# A nanobody at the surface of a phage head-tail adapter protein

The starting design is a 122-residue nanobody (VHH) modelled against a patch of helices and loops on a phage head-tail adapter protein from Bacillota. All structures and outcomes here are computed predictions rather than measurements, so real binding may differ.

Target sequence, possibly one domain of the protein: MPFINANGYHNKSVAYSIWHMFCIEDIVVHTLILGDEQVFFAENFKQKIGSPIITTGNELVKNEIRDFSNTLDISALYEYCTAVKTSIDKLLSELEYSDLKRKIAPESRQNLIESGCVSTDENAVWLVDYWCGKDVKGLIKMPFSRHLIMHTDASIRIKNKFR

Starting nanobody: QVQLVESGGGSVQPGESLRLSCQASGRSVSEIAMAWYRQAPGKQRELVARIFTGGDTIYGDSAWGRFTISRDNTRNTVYLQMTSLNVEDTAVYYCNGKDFRRAILRTGARYWGRGTQVTVSS

Backbone model:
């Protein structure tokens, strides 16, 4: 069993971490860089995963994180992660050097606000200015590093559990 | 050429319901993200509801729990079912389409209807 069973008693923190990381990558790539639909909505993952939120989850606290994590269909969550990764790989293969310096347009900022994927909670709302203040290069470097770290760590924990 | 034509607006009393329609031509409503926006006098246009190509929906804060967006691919029409209307819902309601075909259009194309007036008053 993948990520969930690695932490037997704490699978909620792994599921939340995976959700948080991949939804950020989906938002950044599609809403901010490409200006298209997030994979989450285009492929109906809100329903497939059974997620009660569409946000990054920055607004959730302790027991809310646990309850949220326990709600998710984990198989669908992995399918979502794969689809997001595929869309990132496609973006990276299509980017030209001149694209890297492009700044985020006011329209893209407005699309982000309208999406509802960043909560107005003080723990989340700062993300709008933070992301929209970067260029394409800055956005890609940010989620790319986090994506690799979370996958590697989660896989190691699962493997150690089933020795 | 893509055209969006709204209908179903009118005057109603608080607590009543109204259904808006948006007839699309030139593109299928299943191929683009469709949305309803509204603009009250003196306010900025705001998102009311969106239905994505995959069928998932999102709602603006003002609509949450009271309004439902739906689409009928056979009639190429998108609806906004509004219930429990109040005076703050008085606005011009606009149909919007956004084409996300990345392979052809990197930023996508946007289409707007002319709007339909909804007035809620005693």
């Amino acid at each position: 069993m993948p990520f969930i069973n690695a932490n037997g008693y704490h699978n909620k923190s792994v599921a939340y971490s995976i959700w948080h990381m991949f939804c950020i990558e989906d938002i950044v790539v599609h809403t901010l860089i490409l200006g298209d639909e997030q994979v989450f909505f285009a492929e109906n993952f809100k329903q497939k995963i059974g997620s009660p939120i569409i946000t990054t989850g920055n607004e959730l606290v302790k027991n809310e994180i646990r309850d949220f994590s326990n709600t998710l269909d984990i198989s669908a969550l992995y399918e979502y992660c794969t689809a997001v990764k595929t869309s990132i790989d496609k973006l990276l293969s299509e980017l030209e050097y001149s694209d890297l310096k492009r700044k985020i347009a006011p329209e893209s900022r407005q699309n982000l606000i309208e999406s509802g994927c960043v909560s107005t909670d003080e723990n989340a709302v700062w993300l709008v200015d933070y992301w929209c203040g970067k260029d394409v290069k800055g956005l890609i470097k940010m989620p790319f590093s986090r994506h690799l770290i979370m996958h590697t760590d989660a896989s190691i924990r699962i493997k150690n559990k089933f020795r | 050429q893509v055209q969006l034509v709204e209908s179903g607006g009118g005057s109603v009393q608080p607590g009543e319901s109204l259904r808006l329609s948006c007839q699309a031509s030139g593109r299928s409503v299943s191929e683009i993200a469709m949305a309803w926006y509204r603009q009250a006098p003196g306010k900025q246009r705001e998102l009311v509801a969106r239905i994505f190509t995959g069928g998932d929906t999102i709602y603006g804060d003002s609509a949450w729990g009271r309004f439902t967006i739906s689409r009928d691919n056979t009639r190429n029409t998108v609806y906004l079912q509004m219930t429990s209307l109040n005076v703050e819902d008085t606005a011009v309601y606009y149909c919007n389409g956004k084409d996300f075909r990345r392979a052809i259009l990197r930023t996508g194309a946007r289409y707007w209807g002319r709007g339909t007036q909804v007035t809620v008053s005693s």

Residues are numbered sequentially along each chain, not by an antibody scheme.

The nanobody uses its framework and its CDR2 and CDR3 loops. In CDR2, Phe52 lies against the target's Glu37 and Phe41, and Thr53 hydrogen-bonds to that glutamate through both backbone and side chain. Binder Asp56 rests on target Phe41 and Asn44 and hydrogen-bonds to the backbone of Lys46, while binder Ile58 meets target Phe41 and Ser115.

From the framework, Tyr37, Leu47 and the nearby CDR2 residue Arg50 surround the target's Glu114, supplying a hydrogen bond, packing and a salt bridge, respectively. In CDR3, Phe100 covers the target loop from Gly35 to Glu37. Binder Arg106 pairs with target Asp99 but lies near the like charge of target Arg102, and binder Arg110 reaches target Glu107 and Asn111.

Each variant is built on, and compared with, the parent sequence, meaning the best design up to that point.

## CDR2 against target Glu37 and Phe41

The first variant combines G54W and D56Y, and predicted affinity falls sharply. In the parent sequence, Gly54 only grazes the target's Phe41, Ala42 and Asn44, and Asp56 bonds to the target backbone. With aromatic rings at both positions, the nanobody can no longer be placed reliably. Crowding is a plausible cause, as is the loss of glycine's backbone freedom, but the swaps cannot be judged separately.

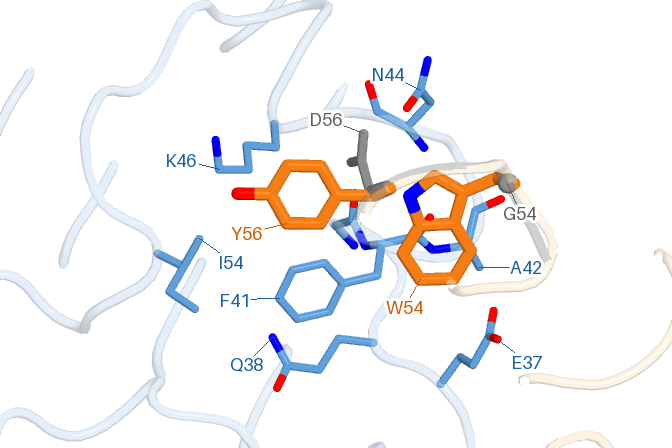
G54W and D56Y, overlaid on the parent's pose near target Phe41, Ala42, Asn44 and Lys46, with old side chains in gray, new ones in orange and target residues in blue. Throughout, dashed lines are the polar contacts of just the one model drawn; the text counts only contacts that most of the models share.

Pairing A33N with G54I greatly impairs predicted binding. Ala33, in CDR1, originally makes only glancing contact with target Glu37, and the variant gives no trustworthy binding arrangement to inspect. A residue with little contact is not necessarily free to change: a branched isoleucine restricts the backbone far more than glycine does and may distort CDR2, although the new asparagine could also contribute.

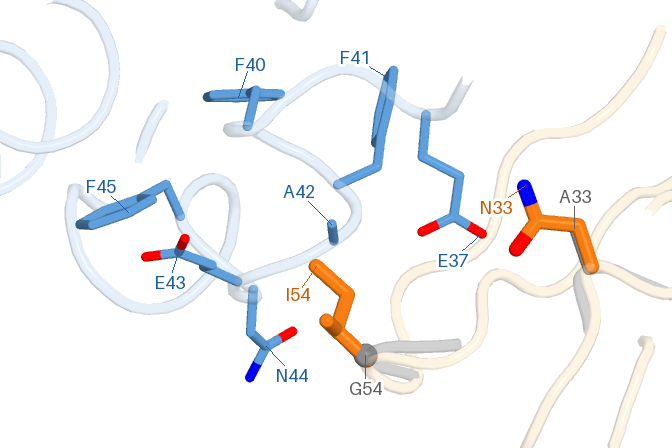
A33N and G54I, overlaid on the parent's pose beside target Glu37, Phe41, Ala42 and Asn44.

With F52L and T53Y, predicted affinity drops steeply. Both original residues lie against target Glu37, with the phenylalanine also touching Phe41, and after the swaps the nanobody's position is uncertain. Trading a flat ring for a smaller branched chain while enlarging its neighbor may spoil the fit around that glutamate.

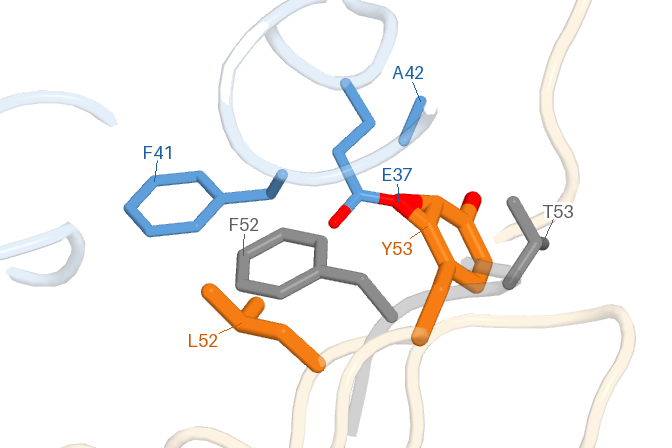
F52L and T53Y with target Glu37, Phe41 and Ala42.

## CDR3 and the acidic patch around target Asp99

The next variant carries R101T and L105R, and predicted affinity rises. Neither original residue has a consistent partner on the target. The new Thr101 only brushes target Asp36, but Arg105 forms salt bridges with target Glu96 and Asp99 and a hydrogen bond to the backbone of Glu94. The binder's Ile104 also settles against Asp99.

A long, positively charged side chain suits this acidic surface, so Arg105 offers a likely explanation, though this variant does not separate it from the swap at 101. Both swaps enter the parent sequence.

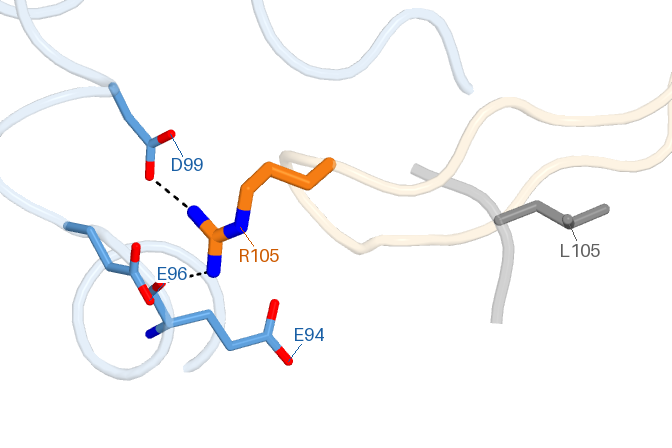
L105R beside target Glu94, Glu96 and Asp99, with the previous binder overlaid on the new pose.

## The surface around target Phe41 and Asn44

G54N together with I58T sends predicted affinity far below that of the parent. Ile58 had supplied a nonpolar surface against target Phe41 and Ser115, and the variant has no dependable placement. Threonine is smaller and more polar, so it may cover the aromatic ring poorly, but the loss of Gly54 is just as possible a cause.

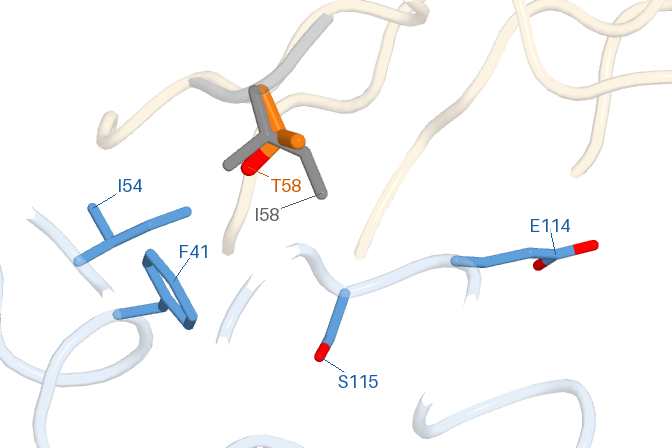
I58T, overlaid on the parent's pose among target Phe41, Ile54, Glu114 and Ser115.

Predicted affinity falls with T53R and I58V. Arg53 keeps the backbone hydrogen bond to target Glu37 and replaces threonine's side-chain hydrogen bond with a salt bridge. The shorter Val58 still meets target Phe41 but no longer reaches Ser115, and binder Asp56 loses its bond to the Lys46 backbone. The new charge pair apparently does not make up for what is given up.

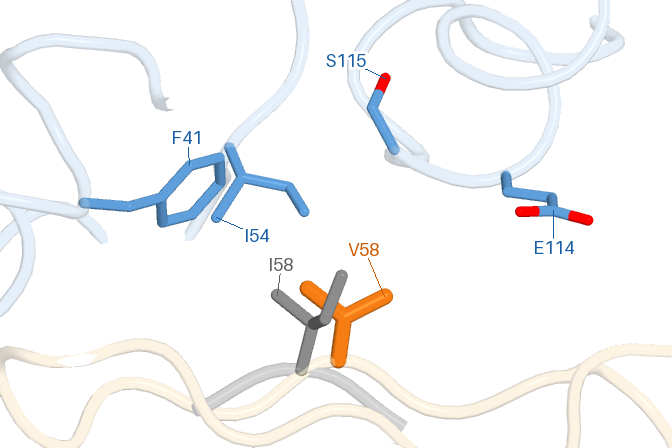
I58V with target Phe41, Ile54, Glu114 and Ser115.

F52I, made alone, severely impairs predicted binding. The parent's ring lies against target Glu37 and Phe41, whereas the isoleucine variant yields no convincing complex. Here the effect belongs to a single position. Both residues are hydrophobic, which suggests that this site depends on the size or flat shape of phenylalanine as well.

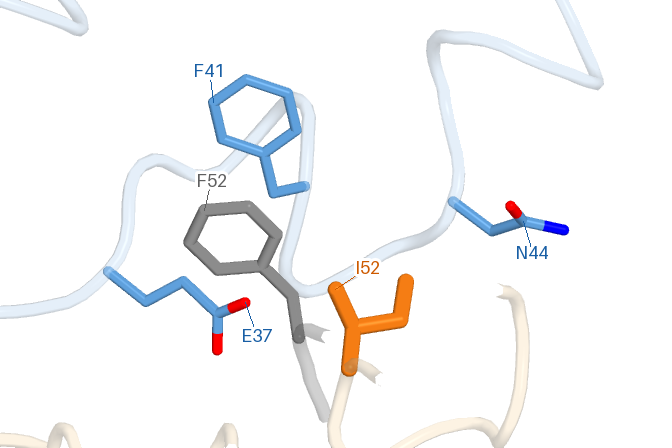
F52I beside target Glu37, Phe41 and Asn44.

D56S, also made alone, improves predicted binding. Aspartate had rested on target Phe41 and Asn44 while bonding to the backbone of Lys46. Serine stays against Phe41 and instead hydrogen-bonds to that residue's backbone and to Asn44. Its small, neutral hydroxyl can both donate and accept hydrogen bonds, which probably suits this spot better than a carboxylate that is costly to strip of water. Ser56 is carried forward.

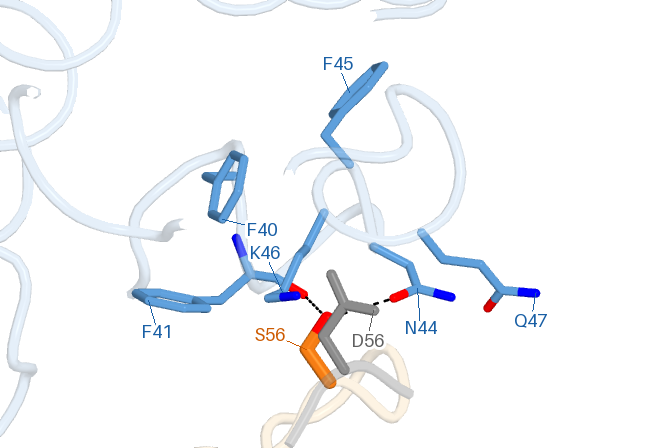
D56S with target Phe41, Asn44, Lys46 and their neighbors.

## CDR3 and CDR2, from target Leu34 to Asp99

When R105T is combined with T107R, predicted affinity falls. In the current parent sequence, Arg105 lies against target Asp99 and forms a salt bridge with it, while binder Thr107 just skims target Glu107. Neither replacement holds a lasting contact. The loop's net charge is unchanged, so the placement of the positive charge appears to matter.

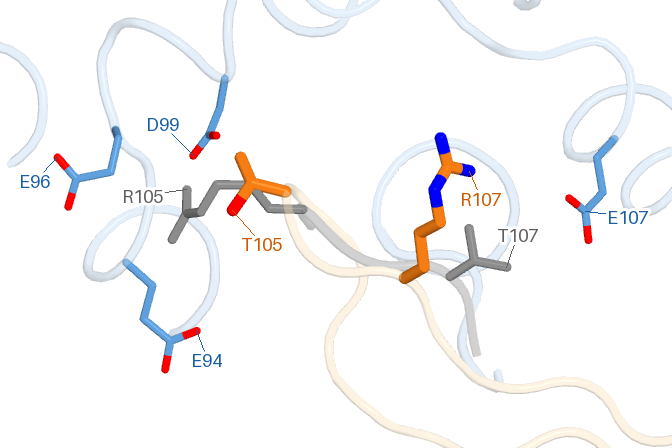
R105T and T107R with target Glu94, Glu96, Asp99 and Glu107.

A variant with F52L and T101N is predicted to impair binding. Leu52 still touches target Glu37 and Phe41, and Asn101 only grazes Asp36, where threonine had no regular contact. The losses appear nearby: binder Ser56 gives up its hydrogen bonds to target Phe41 and Asn44, and Ile58 comes away from Phe41. The Phe52 ring may therefore help position the rest of CDR2, though an effect of Asn101 cannot be excluded.

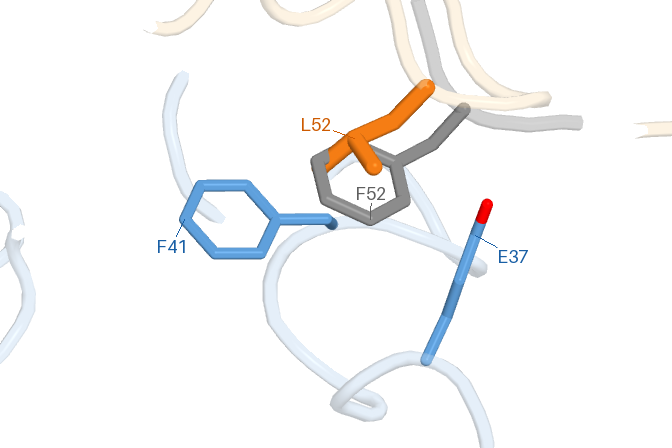
F52L against target Glu37 and Phe41.

The swaps F100R and I104Q bring a large fall in predicted affinity. In the parent, Phe100 covers target Gly35 to Glu37, while Ile104 nestles against target Leu34, Leu91 and Asp99 and makes a backbone hydrogen bond to target Arg102. Neither new residue stays in contact. Polar glutamine is a poor match for a pair of leucines, which could explain the result, but the arginine may share the responsibility.

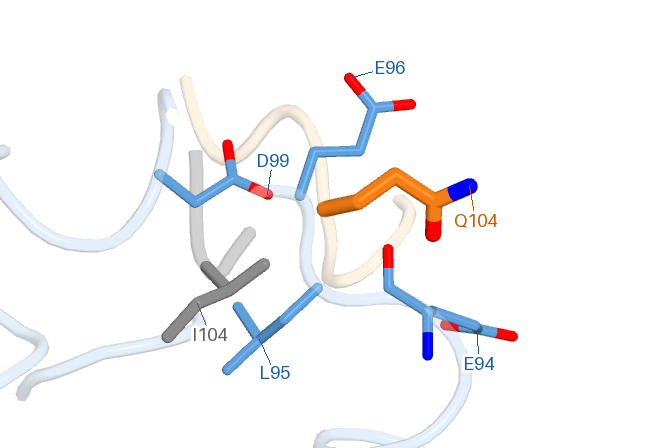
I104Q near target Glu94, Leu95, Glu96 and Asp99, with the previous binder overlaid on the new pose.

With R105Q alone, predicted affinity falls. Glutamine still reaches target Asp99, but a neutral hydrogen bond replaces the salt bridge and packing. A new hydrogen bond from binder Lys98 to target Asn111 evidently does not compensate. This isolates the value of Arg105 and suggests that its charge contributes something polarity alone cannot.

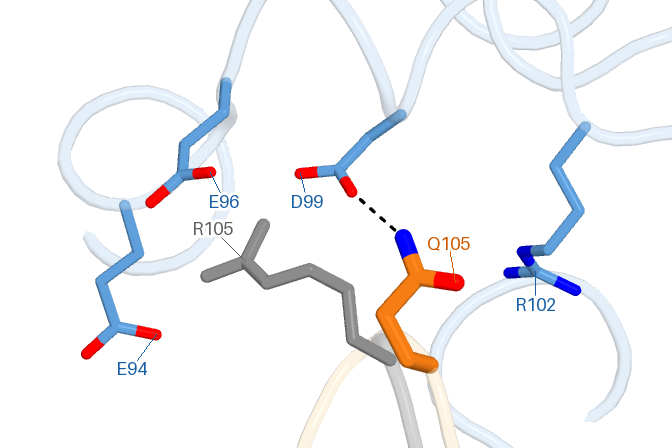
R105Q with target Glu94, Glu96, Asp99 and Arg102.

Making F100G and R102G together raises predicted affinity. Gly100 retains only a light touch on target Gly35 and Asp36, where the ring had lain. At binder position 102, arginine's contact with target Leu34 gives way to a hydrogen bond from the glycine backbone to target Lys90.

These contacts do not fully explain the gain, since packing is lost. The glycines may let CDR3 adopt a better-fitting shape, and removing a positive charge may ease the approach to Lys90. Both swaps join the parent sequence, with their separate contributions unknown.

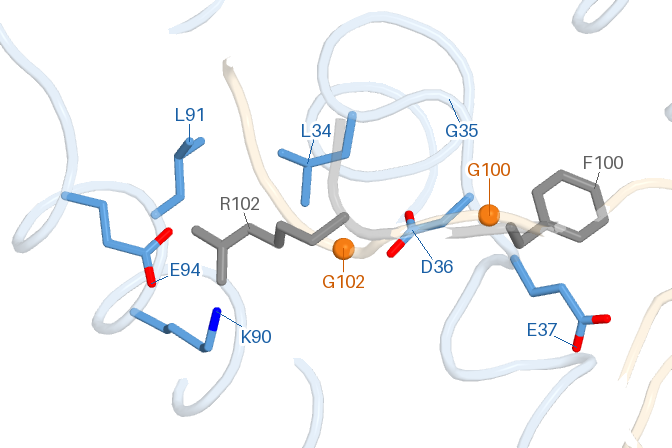
F100G and R102G with target Leu34 to Glu37, Lys90, Leu91 and Glu94.

## CDR2 near target Lys46

T53R with S56D, which restores the original aspartate, lowers predicted affinity. Arg53 again forms a salt bridge with target Glu37, and binder Ala33 gains packing and a backbone hydrogen bond there. Asp56 lies against target Asn44 and Lys46 and bonds to the Lys46 backbone, but serine's hold on Phe41 and its hydrogen bond to Asn44 are gone. The result agrees with the earlier preference for serine and leaves the effect of Arg53 itself unresolved.

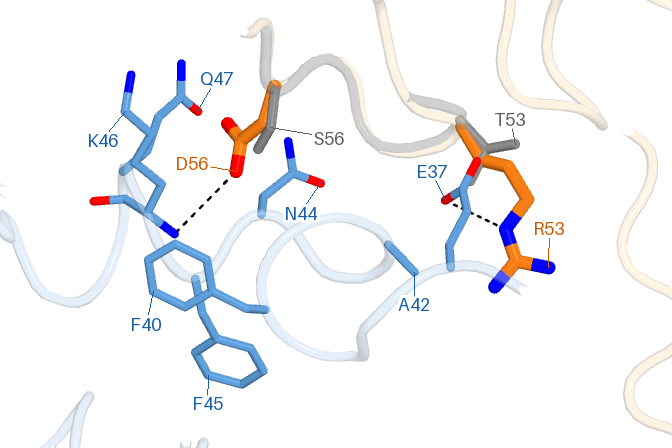
T53R and S56D with target Glu37, Asn44, Lys46 and nearby residues.

For G54A plus I58E, predicted affinity falls a long way. Locally the contacts look attractive: Ala54 rests on target Ala42, and Glu58, though it leaves Ser115, touches target Phe41 and Ile54 and forms a salt bridge with Lys46. Elsewhere, however, binder Leu47 and Arg50 lose their packing and salt bridge with target Glu114, and Ser56 no longer lies against Phe41. The new contacts may shift the nanobody away from Glu114, which is why a swap has to be read across the whole interface.

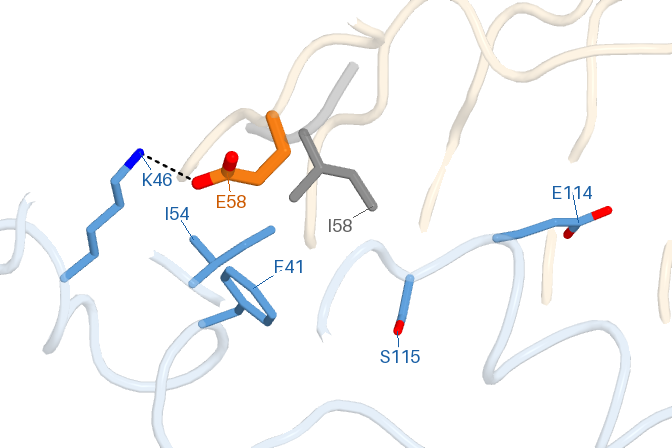
I58E among target Phe41, Lys46, Ile54, Glu114 and Ser115.

Combining F52R with S56L is predicted to impair binding greatly. The swaps remove both the ring and the hydroxyl that engage target Phe41, and no reliable binding position emerges. A charge where an aromatic surface sat, and a bulky nonpolar group where hydrogen bonds formed, are each plausible mismatches.

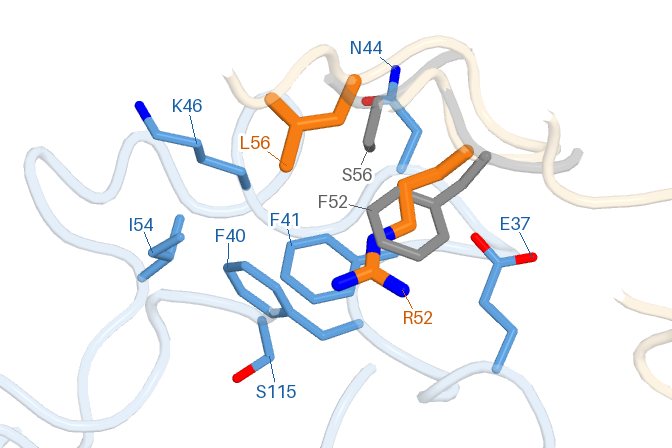
F52R and S56L near target Glu37, Phe41, Asn44 and Lys46.

## CDR3 beside target Leu34 and Glu94

A103S leaves predicted affinity essentially unchanged. Alanine only brushes target Leu34, and serine makes similarly faint contact with Leu34 and Glu94, while binder Ile104 loses its contact with target Ile33. The added hydroxyl seems to find no useful partner, and the parent sequence keeps Ala103.

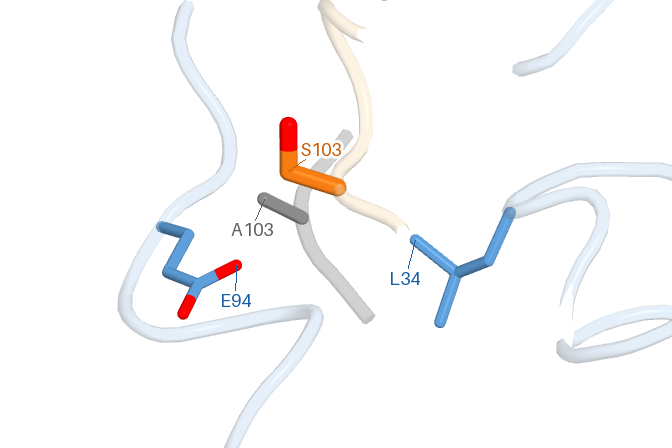
A103S with target Leu34 and Glu94.

## The interface as a whole

The best design carries D56S, F100G, R101T, R102G and L105R. Its predicted binding is far better than that of the starting nanobody, and its interface is modelled with confidence.

Final nanobody: QVQLVESGGGSVQPGESLRLSCQASGRSVSEIAMAWYRQAPGKQRELVARIFTGGSTIYGDSAWGRFTISRDNTRNTVYLQMTSLNVEDTAVYYCNGKDGTGAIRRTGARYWGRGTQVTVSS

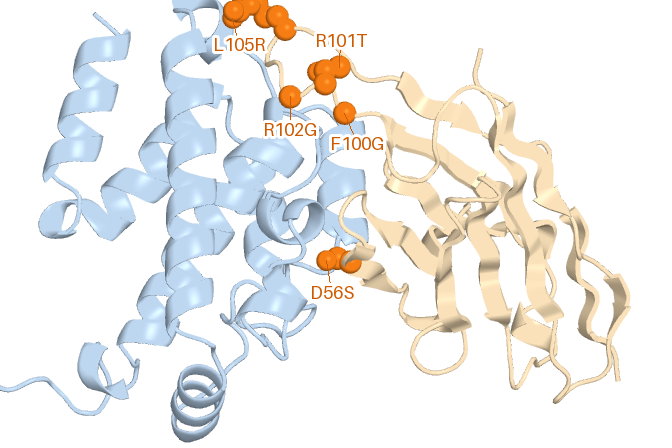
The whole final complex, with the target in pale blue, the binder in pale orange and the side chains that differ from the start as orange spheres.

Around the target's Glu37, Phe41 and Asn44, the predictions favor a closely fitted CDR2, with an aromatic ring at binder position 52 and a small, neutral hydroxyl at 56. Single swaps support both preferences. Hydrogen-bonding Thr53, compact Gly54 and nonpolar Ile58 also look worth keeping, although their evidence comes only from paired swaps. Binder Tyr37, Leu47 and Arg50 hold target Glu114, and Arg110 pairs with target Glu107, but these positions are never varied.

In CDR3, the predictions favor a long, positive side chain at 105, facing target Glu96 and Asp99. Paired swaps also point to a hydrophobic residue at 104, against target Ile33 and Leu91, and to glycines at 100 and 102. Position 103 accepts alanine or serine.

The changes to avoid, on this computed evidence, are adding bulk at binder positions 53 to 56, replacing the Phe52 ring, shortening Ile58, making 58 or 104 polar, and neutralizing Arg105. A new salt bridge appears to be a poor trade when it comes with the loss of existing contacts around the target's Phe41, Glu114 or Ser115.